A tryptophan gives this binding site its character: a broad, flat, mostly nonpolar side chain that offers a partner a large surface but few ways to hydrogen-bond. It belongs to bifunctional allantoicase/(S)-ureidoglycine aminohydrolase, the target here, and the binder set against it is a nanobody, a single antibody domain. Structures and outcomes alike were computed, not measured; the effects on binding described below are plausible, but they remain predictions.

Target sequence: MSDATYYAPQGGLPPQTDLLTDRAIVTEAYTVIPRGVMSDIVTSVLPEWTNTRSWIINRPVAGGATTFAQLIVEVGPGGGADRPEPQPEVEGFVFVTQGTLTVTVGGERHVLTEGGFAYAPAGTDWSATNDGDANAVFVWIRKRYEPIAGHTPKPVAGNEKDIEPSAMPGTDGRWRTTRMLDPTDLAYDMHCNVVTFEPGASIPFAETHVMEHGLYMLEGKAVYHLNGDWVEVQAGDYLSLRAFCPQACYAGGPSNFRYLLYKDVNRQIAL

Starting nanobody: EVQLVESGGGVVQPGGSLRLSCVASRITYSIEFMAWYRQTPGNQRDWLATIIADRFIFYADSVKGRFTVSRDNAKNTVYLQMNSLRPEDTALYYCRDSFRGYWGQGTLVTVSS

Computed backbone of the complex, before any changes:
């Protein structure tokens, strides 16, 4: 019996013969991939990885209009990759949702447990191995890095559980953000956060902005109002929000609602 | 100038029932995202139930099965039906516009034998 803190997709549950009432939604403004849709056995080939399965849940090509890729990756015991990123211009962020993954970035070894994360700057050597005896599952975010003169990113690693969350202003501490990359450092071309809502908490206004989002639901339930549509989400679901998708979020309860957020950084973009 | 006014509190014996009302007035918007909370002395307000867009209803485990939230949009009113009341349900009960963060003044419920 898994005692993982976060939902981690396992593939194959529930059985394919169950009536699937949750279906993928793809619109011009947002995409929803429910956790049940990912139960299929079809996984992506990762040529640098051994004993590994993956699901690409977001990518920049063909109709998506996004600038990043996001994968869920399951690594069996003894599996991994010595050179997981073949493209030198691509930066990476790894967030462990189940088990333990040993990640070496820039020569420094990190043993990542649930909530553990690592950021690999573009062009930086990194490797990942599952040195344990159970499957490890992590979220992998990949993005083409756009350099800014005078700013060079450094590897980052830690655990989200060790970072003091910031309460959002005016929310009585019921909406909190844990920032795993320094949002004030111009060297980083992504924001990666864990966002926490207590039951009944909300964003106190509808938002719209140029920054695209990738949201992987870690815990709990919420209701979103996306581009005029009501969308219920739960742990294991994925949301992709395009630029200027109007969005509002209400945590449903009874538990906290928490998600891993990739947020585009609104930096000056090279043409 | 938006006001949320709770009513229906009072004294009741264990096992009894009460129905709380929350009337929204002086509003220029829909009250689609409403919640009920309660507070005992010296503690933070505890979330009890949420109703969103007449469609999505959520309850805290401590009240699920005993409390029911509903609404009447024609009257801009949200209700909390409380059944099988226990002494630990004694508290000041608040409604909240969860989207905009407005609170009512509260209505006192006392459950005593």
């Amino acid at each position: 019996m898994s005692d993982a803190t976060y939902y981690a997709p396992q593939g194959g549950l529930p059985p394919q013969t169950d009536l699937l009432t949750d279906r993928a939604i793809v619109t011009e403004a947002y995409t929803v991939i429910p956790r049940g849709v990912m139960s299929d056995i079809v996984t992506s080939v990762l040529p640098e990885w051994t004993n590994t399965r993956s699901w690409i849940i977001n990518r920049p090509v063909a109709g998506g209009a996004t600038t990043f890729a996001q994968l869920i990756v399951e690594v069996g015991p003894g599996g991994g990759a010595d050179r997981p990123e073949p493209q030198p211009e691509v930066e990476g962020f790894v967030f462990v949702t189940q088990g333990t993954l040993t990640v070496t970035v820039g020569g420094e070894r990190h043993v990542l447990t649930e909530g553990g994360f690592a950021y690999a700057p573009a062009g930086t050597d990194w490797s990942a191995t599952n040195d344990g005896d159970a499957n490890a599952v992590f979220v992998w975010i990949r993005k083409r890095y756009e350099p800014i003169a005078g700013h060079t990113p450094k590897p980052v690693a830690g655990n989200e559980k060790d970072i003091e969350p910031s309460a959002m202003p005016g929310t009585d501490g019921r909406w909190r953000t844990t920032r795993m990359l320094d949002p004030t450092d111009l060297a980083y071309d992504m924001h990666c956060n864990v966002v926490t809502f207590e039951p009944g908490a909300s964003i106190p206004f509808a938002e719209t902005h140029v920054m695209e989002h990738g949201l992987y639901m870690l815990e709990g339930k919420a209701v979103y109002h996306l581009n005029g549509d009501w969308v219920e989400v739960q742990a294991g679901d994925y949301l992709s929000l395009r630029a200027f998708c109007p969005q509002a979020c209400y945590a449903g309860g009874p538990s906290n609602f928490r998600y891993l957020l990739y947020k585009d950084v609104n930096r000056q973009i090279a043409l | 100038e938006v006001q949320l006014v709770e009513s229906g509190g009072g004294v009741v014996q264990p096992g009894g029932s009460l129905r709380l009302s929350c009337v929204a007035s002086r509003i220029t918007y829909s009250i689609e995202f409403m919640a009920w909370y309660r507070q005992t002395p010296g503690n933070q307000r505890d979330w009890l139930a949420t109703i969103i867009a007449d469609r999505f209803i959520f309850y805290a485990d401590s009240v699920k099965g005993r409390f029911t939230v509903s609404r009447d949009n024609a009257k801009n009113t949200v209700y909390l039906q409380m059944n099988s009341l226990r002494p630990e349900d004694t508290a000041l009960y608040y409604c909240r516009d969860s989207f905009r963060g407005y609170w009512g003044q509260g209505t006192l419920v006392t459950v005593s034998s």

Residues are numbered sequentially along each chain, so the nanobody numbers do not follow an antibody scheme.

The tryptophan is W230 of the target. Beside it lie the target's V223 and Y250, with K221 and E232 at the edges and the loops around G200 and G252 close by. In the starting model, the nanobody's second binding loop, CDR2, supplied most of the nonpolar contact: I52 lay against V223, W230 and Y250, F56 against V223, W230 and E232, F58 against K221, V223, G252 and G253, and the small A53 against W230. From CDR1, F33 met Y250. In CDR3, F99 touched F205 and Y250, while the backbone of S98 hydrogen-bonded to S202. Two framework residues also took part: W47 rested on P199, G253 and P254, and the backbone of R45 hydrogen-bonded to R174.

**I52N with F56V**

This variant changed two CDR2 residues of the starting design, and the pair is predicted to weaken binding greatly. I52 had covered V223, W230 and Y250, and F56 had covered V223, W230 and E232. The model gave no dependable placement for the variant, so its new contacts cannot be read. A likely reason is the loss of nonpolar surface, since asparagine is polar and valine is much smaller than phenylalanine, but the two effects cannot be separated. The starting design remained the current lead.

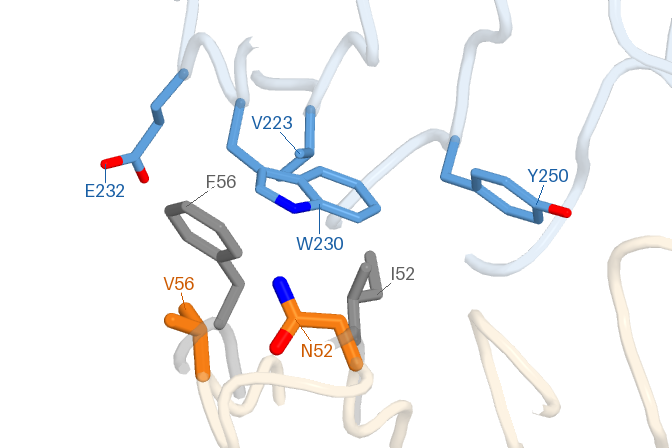
I52N and F56V laid onto the earlier design's pose, near V223, W230, E232 and Y250 of the target; the old side chains are gray, the new ones orange and the target's residues blue. Only one of the repeated predictions is pictured each time, with dashes for its possible hydrogen bonds; the discussion ignores those that don't recur across predictions.

**F58N**

The substitution F58N, near the end of CDR2, ranked far lower than the current lead. F58 had lain across K221 and V223 and reached the glycines G252 and G253. With asparagine there, the predicted complex was no longer well defined. Asparagine is smaller and polar, so it probably could not replace the nonpolar contact of the aromatic ring. The lead was unchanged.

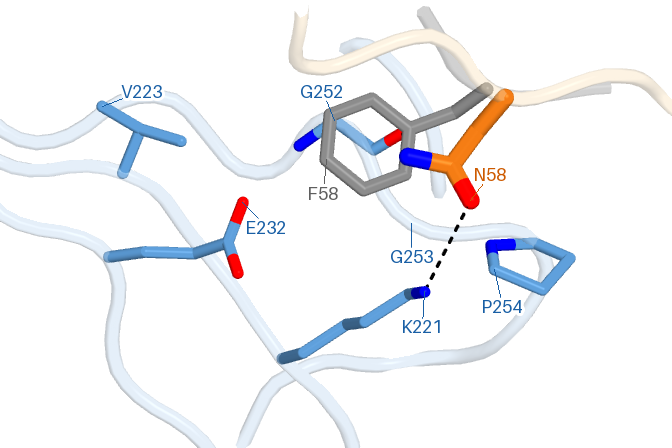
F58N beside K221, V223, E232, G252, G253 and P254 of the target.

**S98H**

In CDR3, S98H is predicted to weaken binding by a large margin. The serine's backbone had hydrogen-bonded to the target's S202. Histidine has a backbone too, so that bond was not ruled out by the chemistry of the new residue, yet no trustworthy arrangement emerged. The larger side chain may have been hard to fit beside the G200 to S202 loop. S98 stayed in the lead.

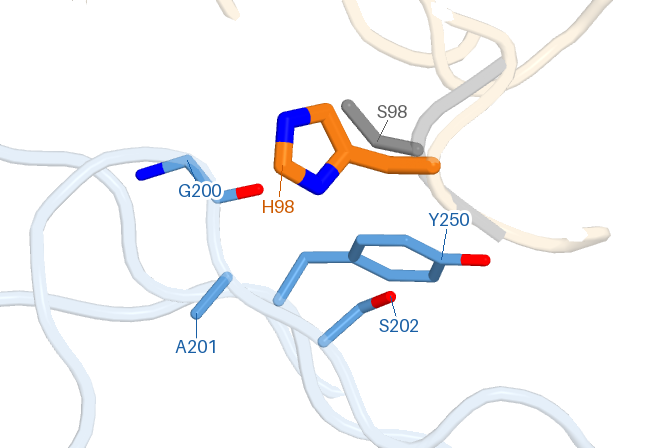
S98H laid onto the earlier design's pose, near G200, A201, S202 and Y250 of the target.

**F33Y with R96W**

Here a CDR1 residue and a CDR3 residue changed together, and the variant ranked level with the current lead. Y33 kept the contact with Y250 that F33 had made. R96 had come only loosely near G200, whereas W96 lay against R174. The nanobody's Y37 gained a hydrogen bond to R174, but F99 lost its contact with Y250. Gains and losses may have offset each other, though the pair does not show what either substitution did alone. Neither was carried forward.

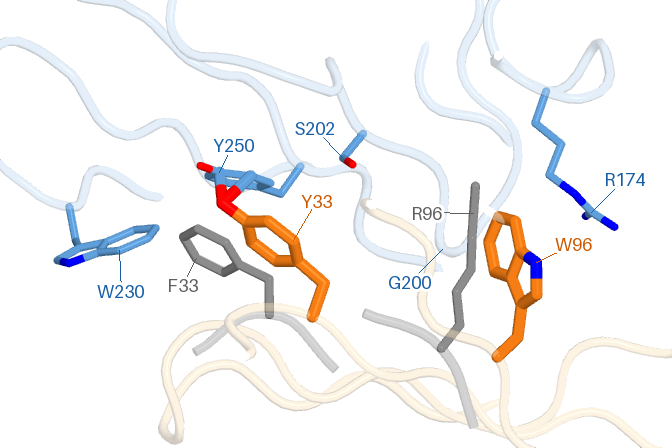
F33Y and R96W, with R174, G200, S202, W230 and Y250 of the target.

**F56S**

F56S tested the CDR2 phenylalanine by itself, and binding is predicted to be much weaker. F56 had spread over V223 and W230 and touched E232; serine left the model without a convincing pose. Serine is small and polar, so the likeliest loss is nonpolar contact with the tryptophan and valine. This result belongs to position 56 alone, unlike the earlier pair. F56 was retained.

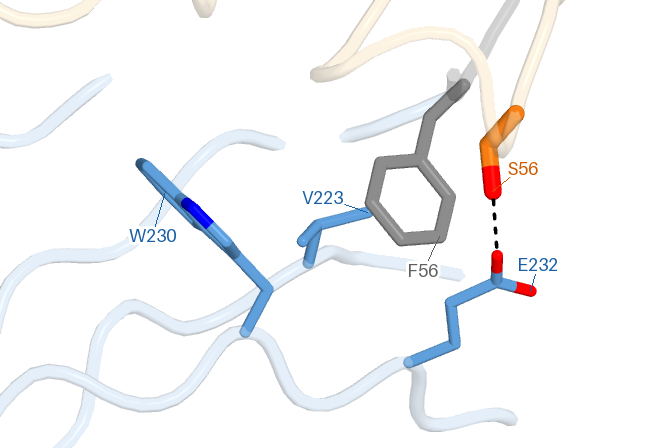
F56S beside V223, W230 and E232 of the target.

**F33R with F56Y**

This variant joined F33R in CDR1 to F56Y in CDR2, and it ranked far below the current lead. F33 had met Y250, and F56 had met V223, W230 and E232, but the new complex was too uncertain for either replacement's contacts to be trusted. Arginine brings a positive charge to a place where a nonpolar ring had sat, which may have been costly. Tyrosine remains aromatic but adds a polar hydroxyl, and its share of the loss is unknown. The lead did not change.

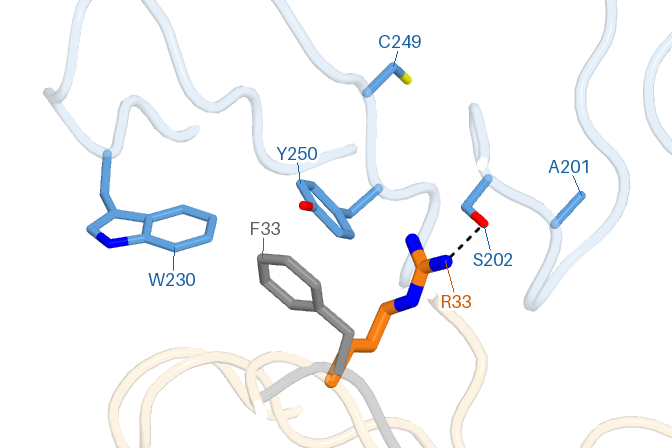
F33R near A201, S202, W230, C249 and Y250 of the target.

**E32P with F99I**

One substitution fell in CDR1 and the other in CDR3, and together they are predicted to strengthen binding. E32 had only grazed W230, and P32 made a similarly slight approach to Y250. I99 kept the contact with Y250 that F99 had made, but exchanged F205 for P204. Elsewhere, the nanobody's W103 now lay against R174. Replacing a charged residue with a nonpolar one may have suited the surroundings, but the credit cannot be divided between the two. Both P32 and I99 were carried into the new lead.

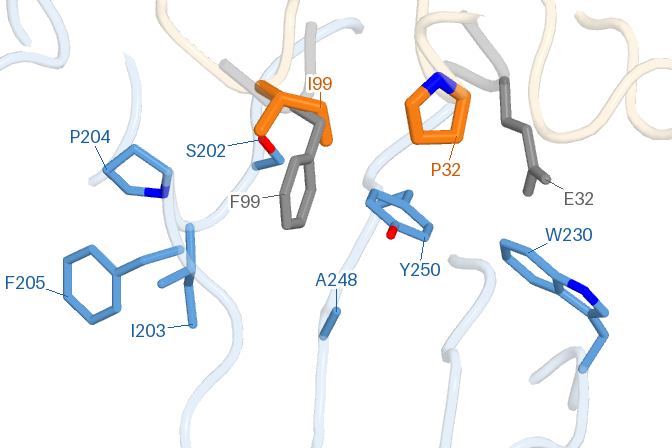
E32P and F99I, with S202, I203, P204, F205, W230, A248 and Y250 of the target.

**S98D**

On the new lead, S98D ranked far lower. The serine was now using both parts of itself: its side chain hydrogen-bonded to the backbone of G200, and its backbone hydrogen-bonded to S202. Aspartate gave no reliable pose in which to look for either bond. It is larger than serine and negatively charged, and one or both of those properties probably disturbed the fit. S98 was kept.

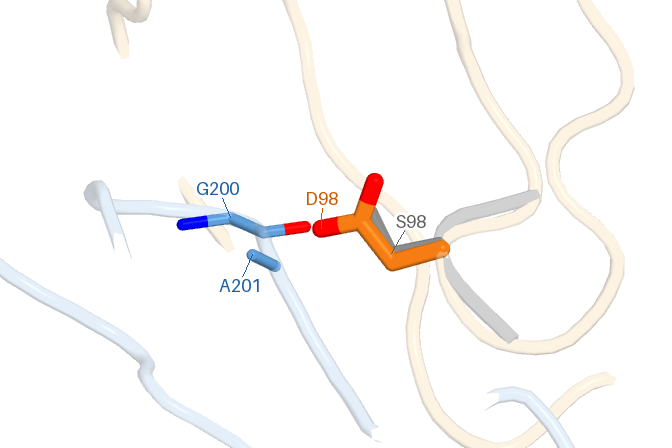
S98D laid onto the earlier design's pose, near G200 and A201 of the target.

**D54P**

D54P, in CDR2, is predicted to weaken binding severely. D54 had made no lasting contact with the target, so the loss cannot be traced to a broken interaction, and the variant's own placement was unclear. Proline restricts the backbone, and it may have upset a loop whose neighbors I52, A53 and F56 all touched W230. That remains a guess. The lead kept its aspartate.

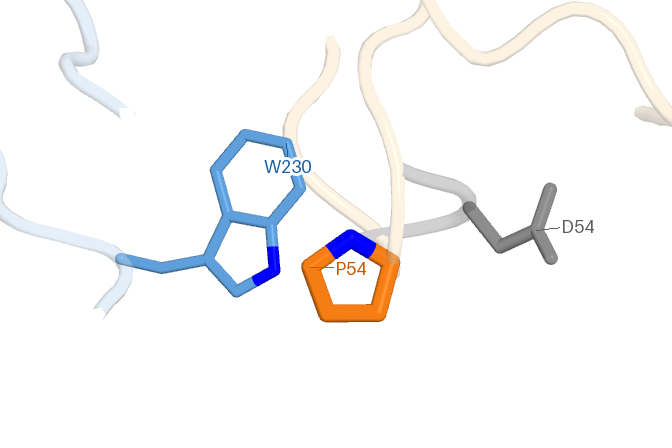
D54P laid onto the earlier design's pose, near W230 of the target.

**A53G**

Shortening A53 to glycine gave a variant that ranked lower than the current lead, a plain loss but not a drastic one. A53 had rested on W230, and G53 scarcely reached it. P32 moved into contact with W230, yet Y37 lost its side-chain hydrogen bond to the backbone of P199 and W103 left R174. Glycine lacks even alanine's methyl group, so lost nonpolar contact with the tryptophan is a reasonable explanation. A53 remained.

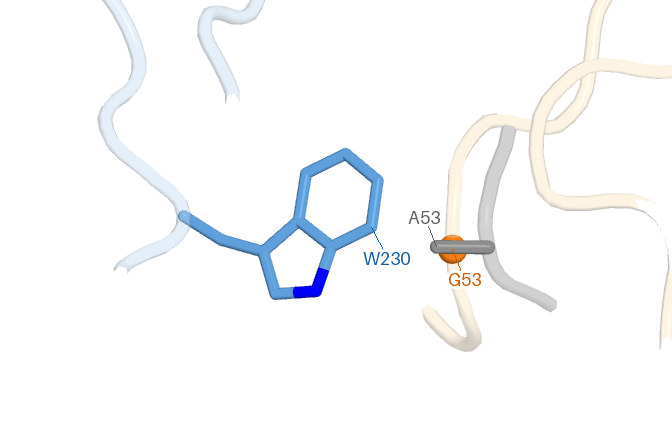
A53G beside W230 of the target.

**Y29K with A53G**

The same glycine returned alongside Y29K in CDR1, and binding is predicted to be far weaker than in the lead. Neither Y29 nor K29 held a steady contact with the target. G53 lost its hold on W230 altogether, and the Y37 bond to P199 and the W103 contact with R174 disappeared again. Because A53G alone had cost less, adding Y29K appears harmful in this setting, but the contacts do not show why. Neither substitution was adopted.

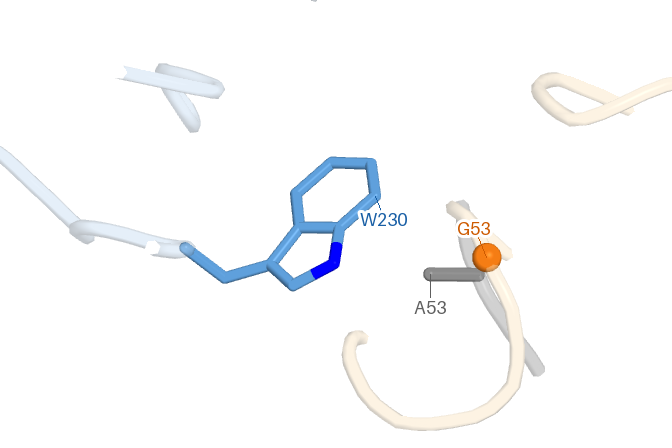
A53G, from the variant that also carried Y29K, beside W230 of the target.

**T50V with A53G**

In this variant A53G was joined by T50V, also in CDR2, and it ranked far below the current lead. T50 had touched G252 and used its side chain to hydrogen-bond to that glycine's backbone. V50 merely skimmed G252, while G53 again had little contact with W230. Y37 and R96 lost hydrogen bonds to the backbones of P199 and G200, and F58 lost G253. Valine's side chain cannot hydrogen-bond, which may explain why the pair fared worse than A53G alone. T50 and A53 both stayed.

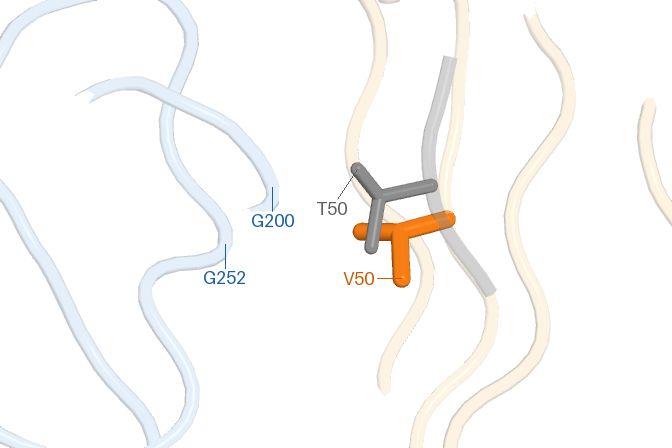
T50V, from the variant that also carried A53G, near G200 and G252 of the target.

**F33A**

F33A removed the aromatic ring from CDR1, and the variant is predicted to bind far more strongly. In the current lead, F33 had touched G200, A201, S202, Y250 and G252; A33 kept only Y250. T50 lost its contact and hydrogen bond with G252, and R96 lost its bond to the backbone of G200. In return, P32 settled against Y250 and the framework residue D61 met P254. The smaller side chain may have relieved crowding and let its neighbors fit better, since a simple tally of contacts does not explain the gain. A33 joined P32 and I99 in the new lead.

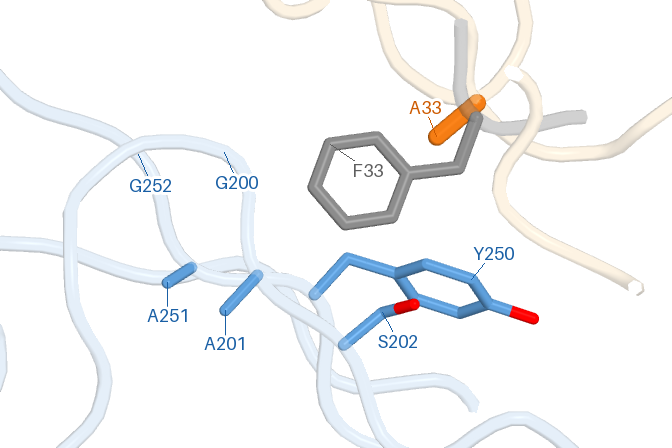
F33A, with G200, A201, S202, Y250, A251 and G252 of the target.

**P32E with S98D**

This variant put acidic residues at two positions, one in CDR1 and one in CDR3, and it ranked far lower. E32 still touched W230 but lost Y250. D98 kept its backbone hydrogen bond to S202 and its contact with Y250, so the local contacts at 98 largely survived. Losses appeared elsewhere: W47 left P254, F56 left W230 and F58 left G253. The added negative charges may have suited this largely nonpolar region poorly, though the pair leaves their separate costs unknown. P32 and S98 were retained.

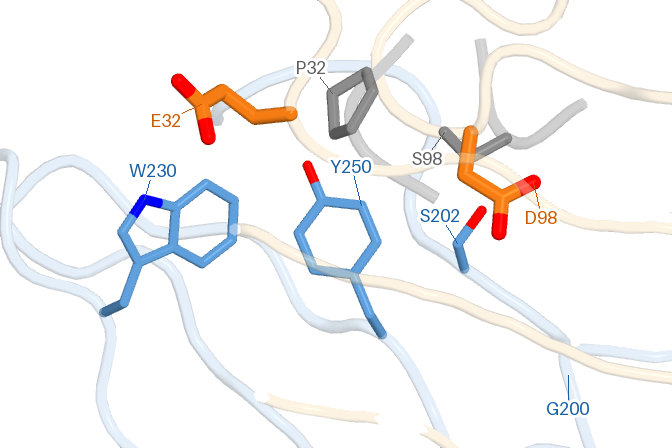
P32E and S98D, with G200, S202, W230 and Y250 of the target.

**A33V**

A33V enlarged the CDR1 alanine modestly, and binding is predicted to be weaker. V33 kept Y250 and added W230, and the backbone of R45 regained a hydrogen bond to R174. Against that, P32 and I52 both lost Y250, and F56 lost W230. The extra bulk may have displaced those neighbors, so that one residue's gain was paid for by three others. The lead kept A33.

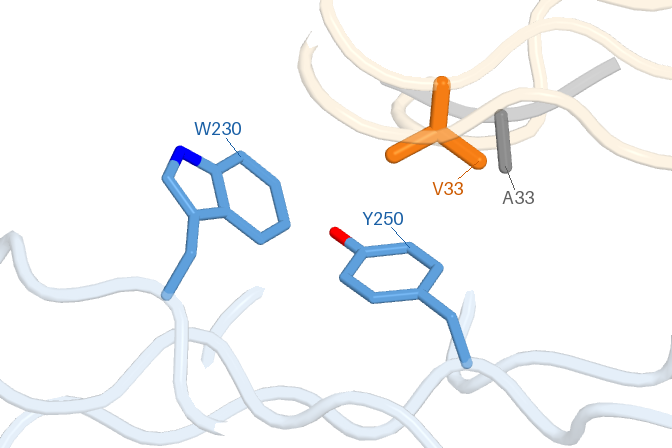
A33V beside W230 and Y250 of the target.

**I52L**

I52L exchanged one nonpolar CDR2 side chain for another of the same size, yet the variant ranked far lower. L52 still touched V223, W230 and Y250, just as I52 had. R55 gained contact with W230, while P32 lost Y250 and F58 lost G253. The different branching of leucine may have altered the fit, but the listed contacts do not account for so large a drop. I52 stayed in place.

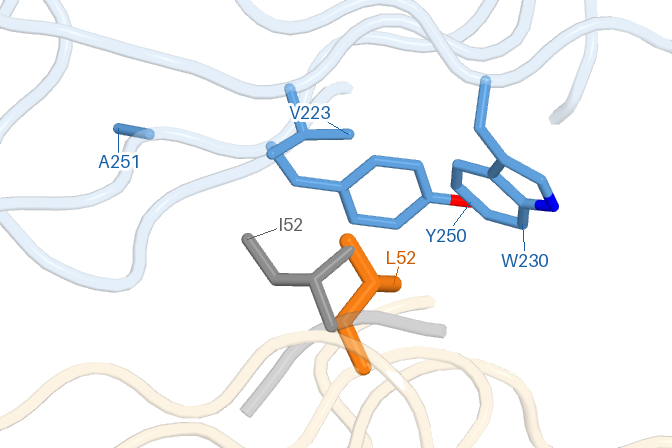
I52L, with V223, W230, Y250 and A251 of the target.

**The final design and what the site favors**

The best design overall was the lead that carried E32P, F33A and F99I, and it ranked far above the starting nanobody.

Final nanobody: EVQLVESGGGVVQPGGSLRLSCVASRITYSIPAMAWYRQTPGNQRDWLATIIADRFIFYADSVKGRFTVSRDNAKNTVYLQMNSLRPEDTALYYCRDSIRGYWGQGTLVTVSS

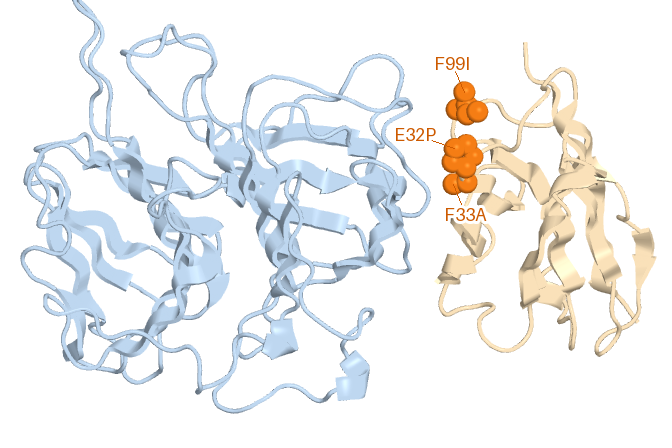
The whole final complex, with the target in pale blue, the nanobody in pale orange and the side chains that differ from the start shown as orange spheres.

The predictions favor a nonpolar CDR2 surface against the target's V223, W230 and Y250. Position 52 calls for isoleucine; even leucine, with the same direct contacts, ranked far lower. Phenylalanine is favored at 56 and 58, where the small or polar replacements tested alone, F56S and F58N, fared badly. Alanine at 53 is preferred to glycine, and T50 seems worth keeping, although its replacement was tried only alongside A53G.

Next to this surface, CDR1 is best kept compact. Alanine at 33 outranked both phenylalanine and valine, so filling that space with bulk is a poor bet; arginine also failed there, but only together with F56Y. Proline at 32 belongs to the best design, though its benefit was never separated from that of I99.

In CDR3, S98 should stay small and uncharged: histidine and aspartate each ranked far lower when tried alone. R96 forms a modelled salt bridge with D172 in the final design but also lies near the like-charged R174, and its value was not isolated. Nor was that of W47, which covers P199, G253 and P254, or of D61 beside P254. Residues without direct contact still deserve care, as D54P showed. Overall, the predictions favor keeping the nonpolar CDR2 contacts, leaving room at position 33, and avoiding added charge or bulk at position 98.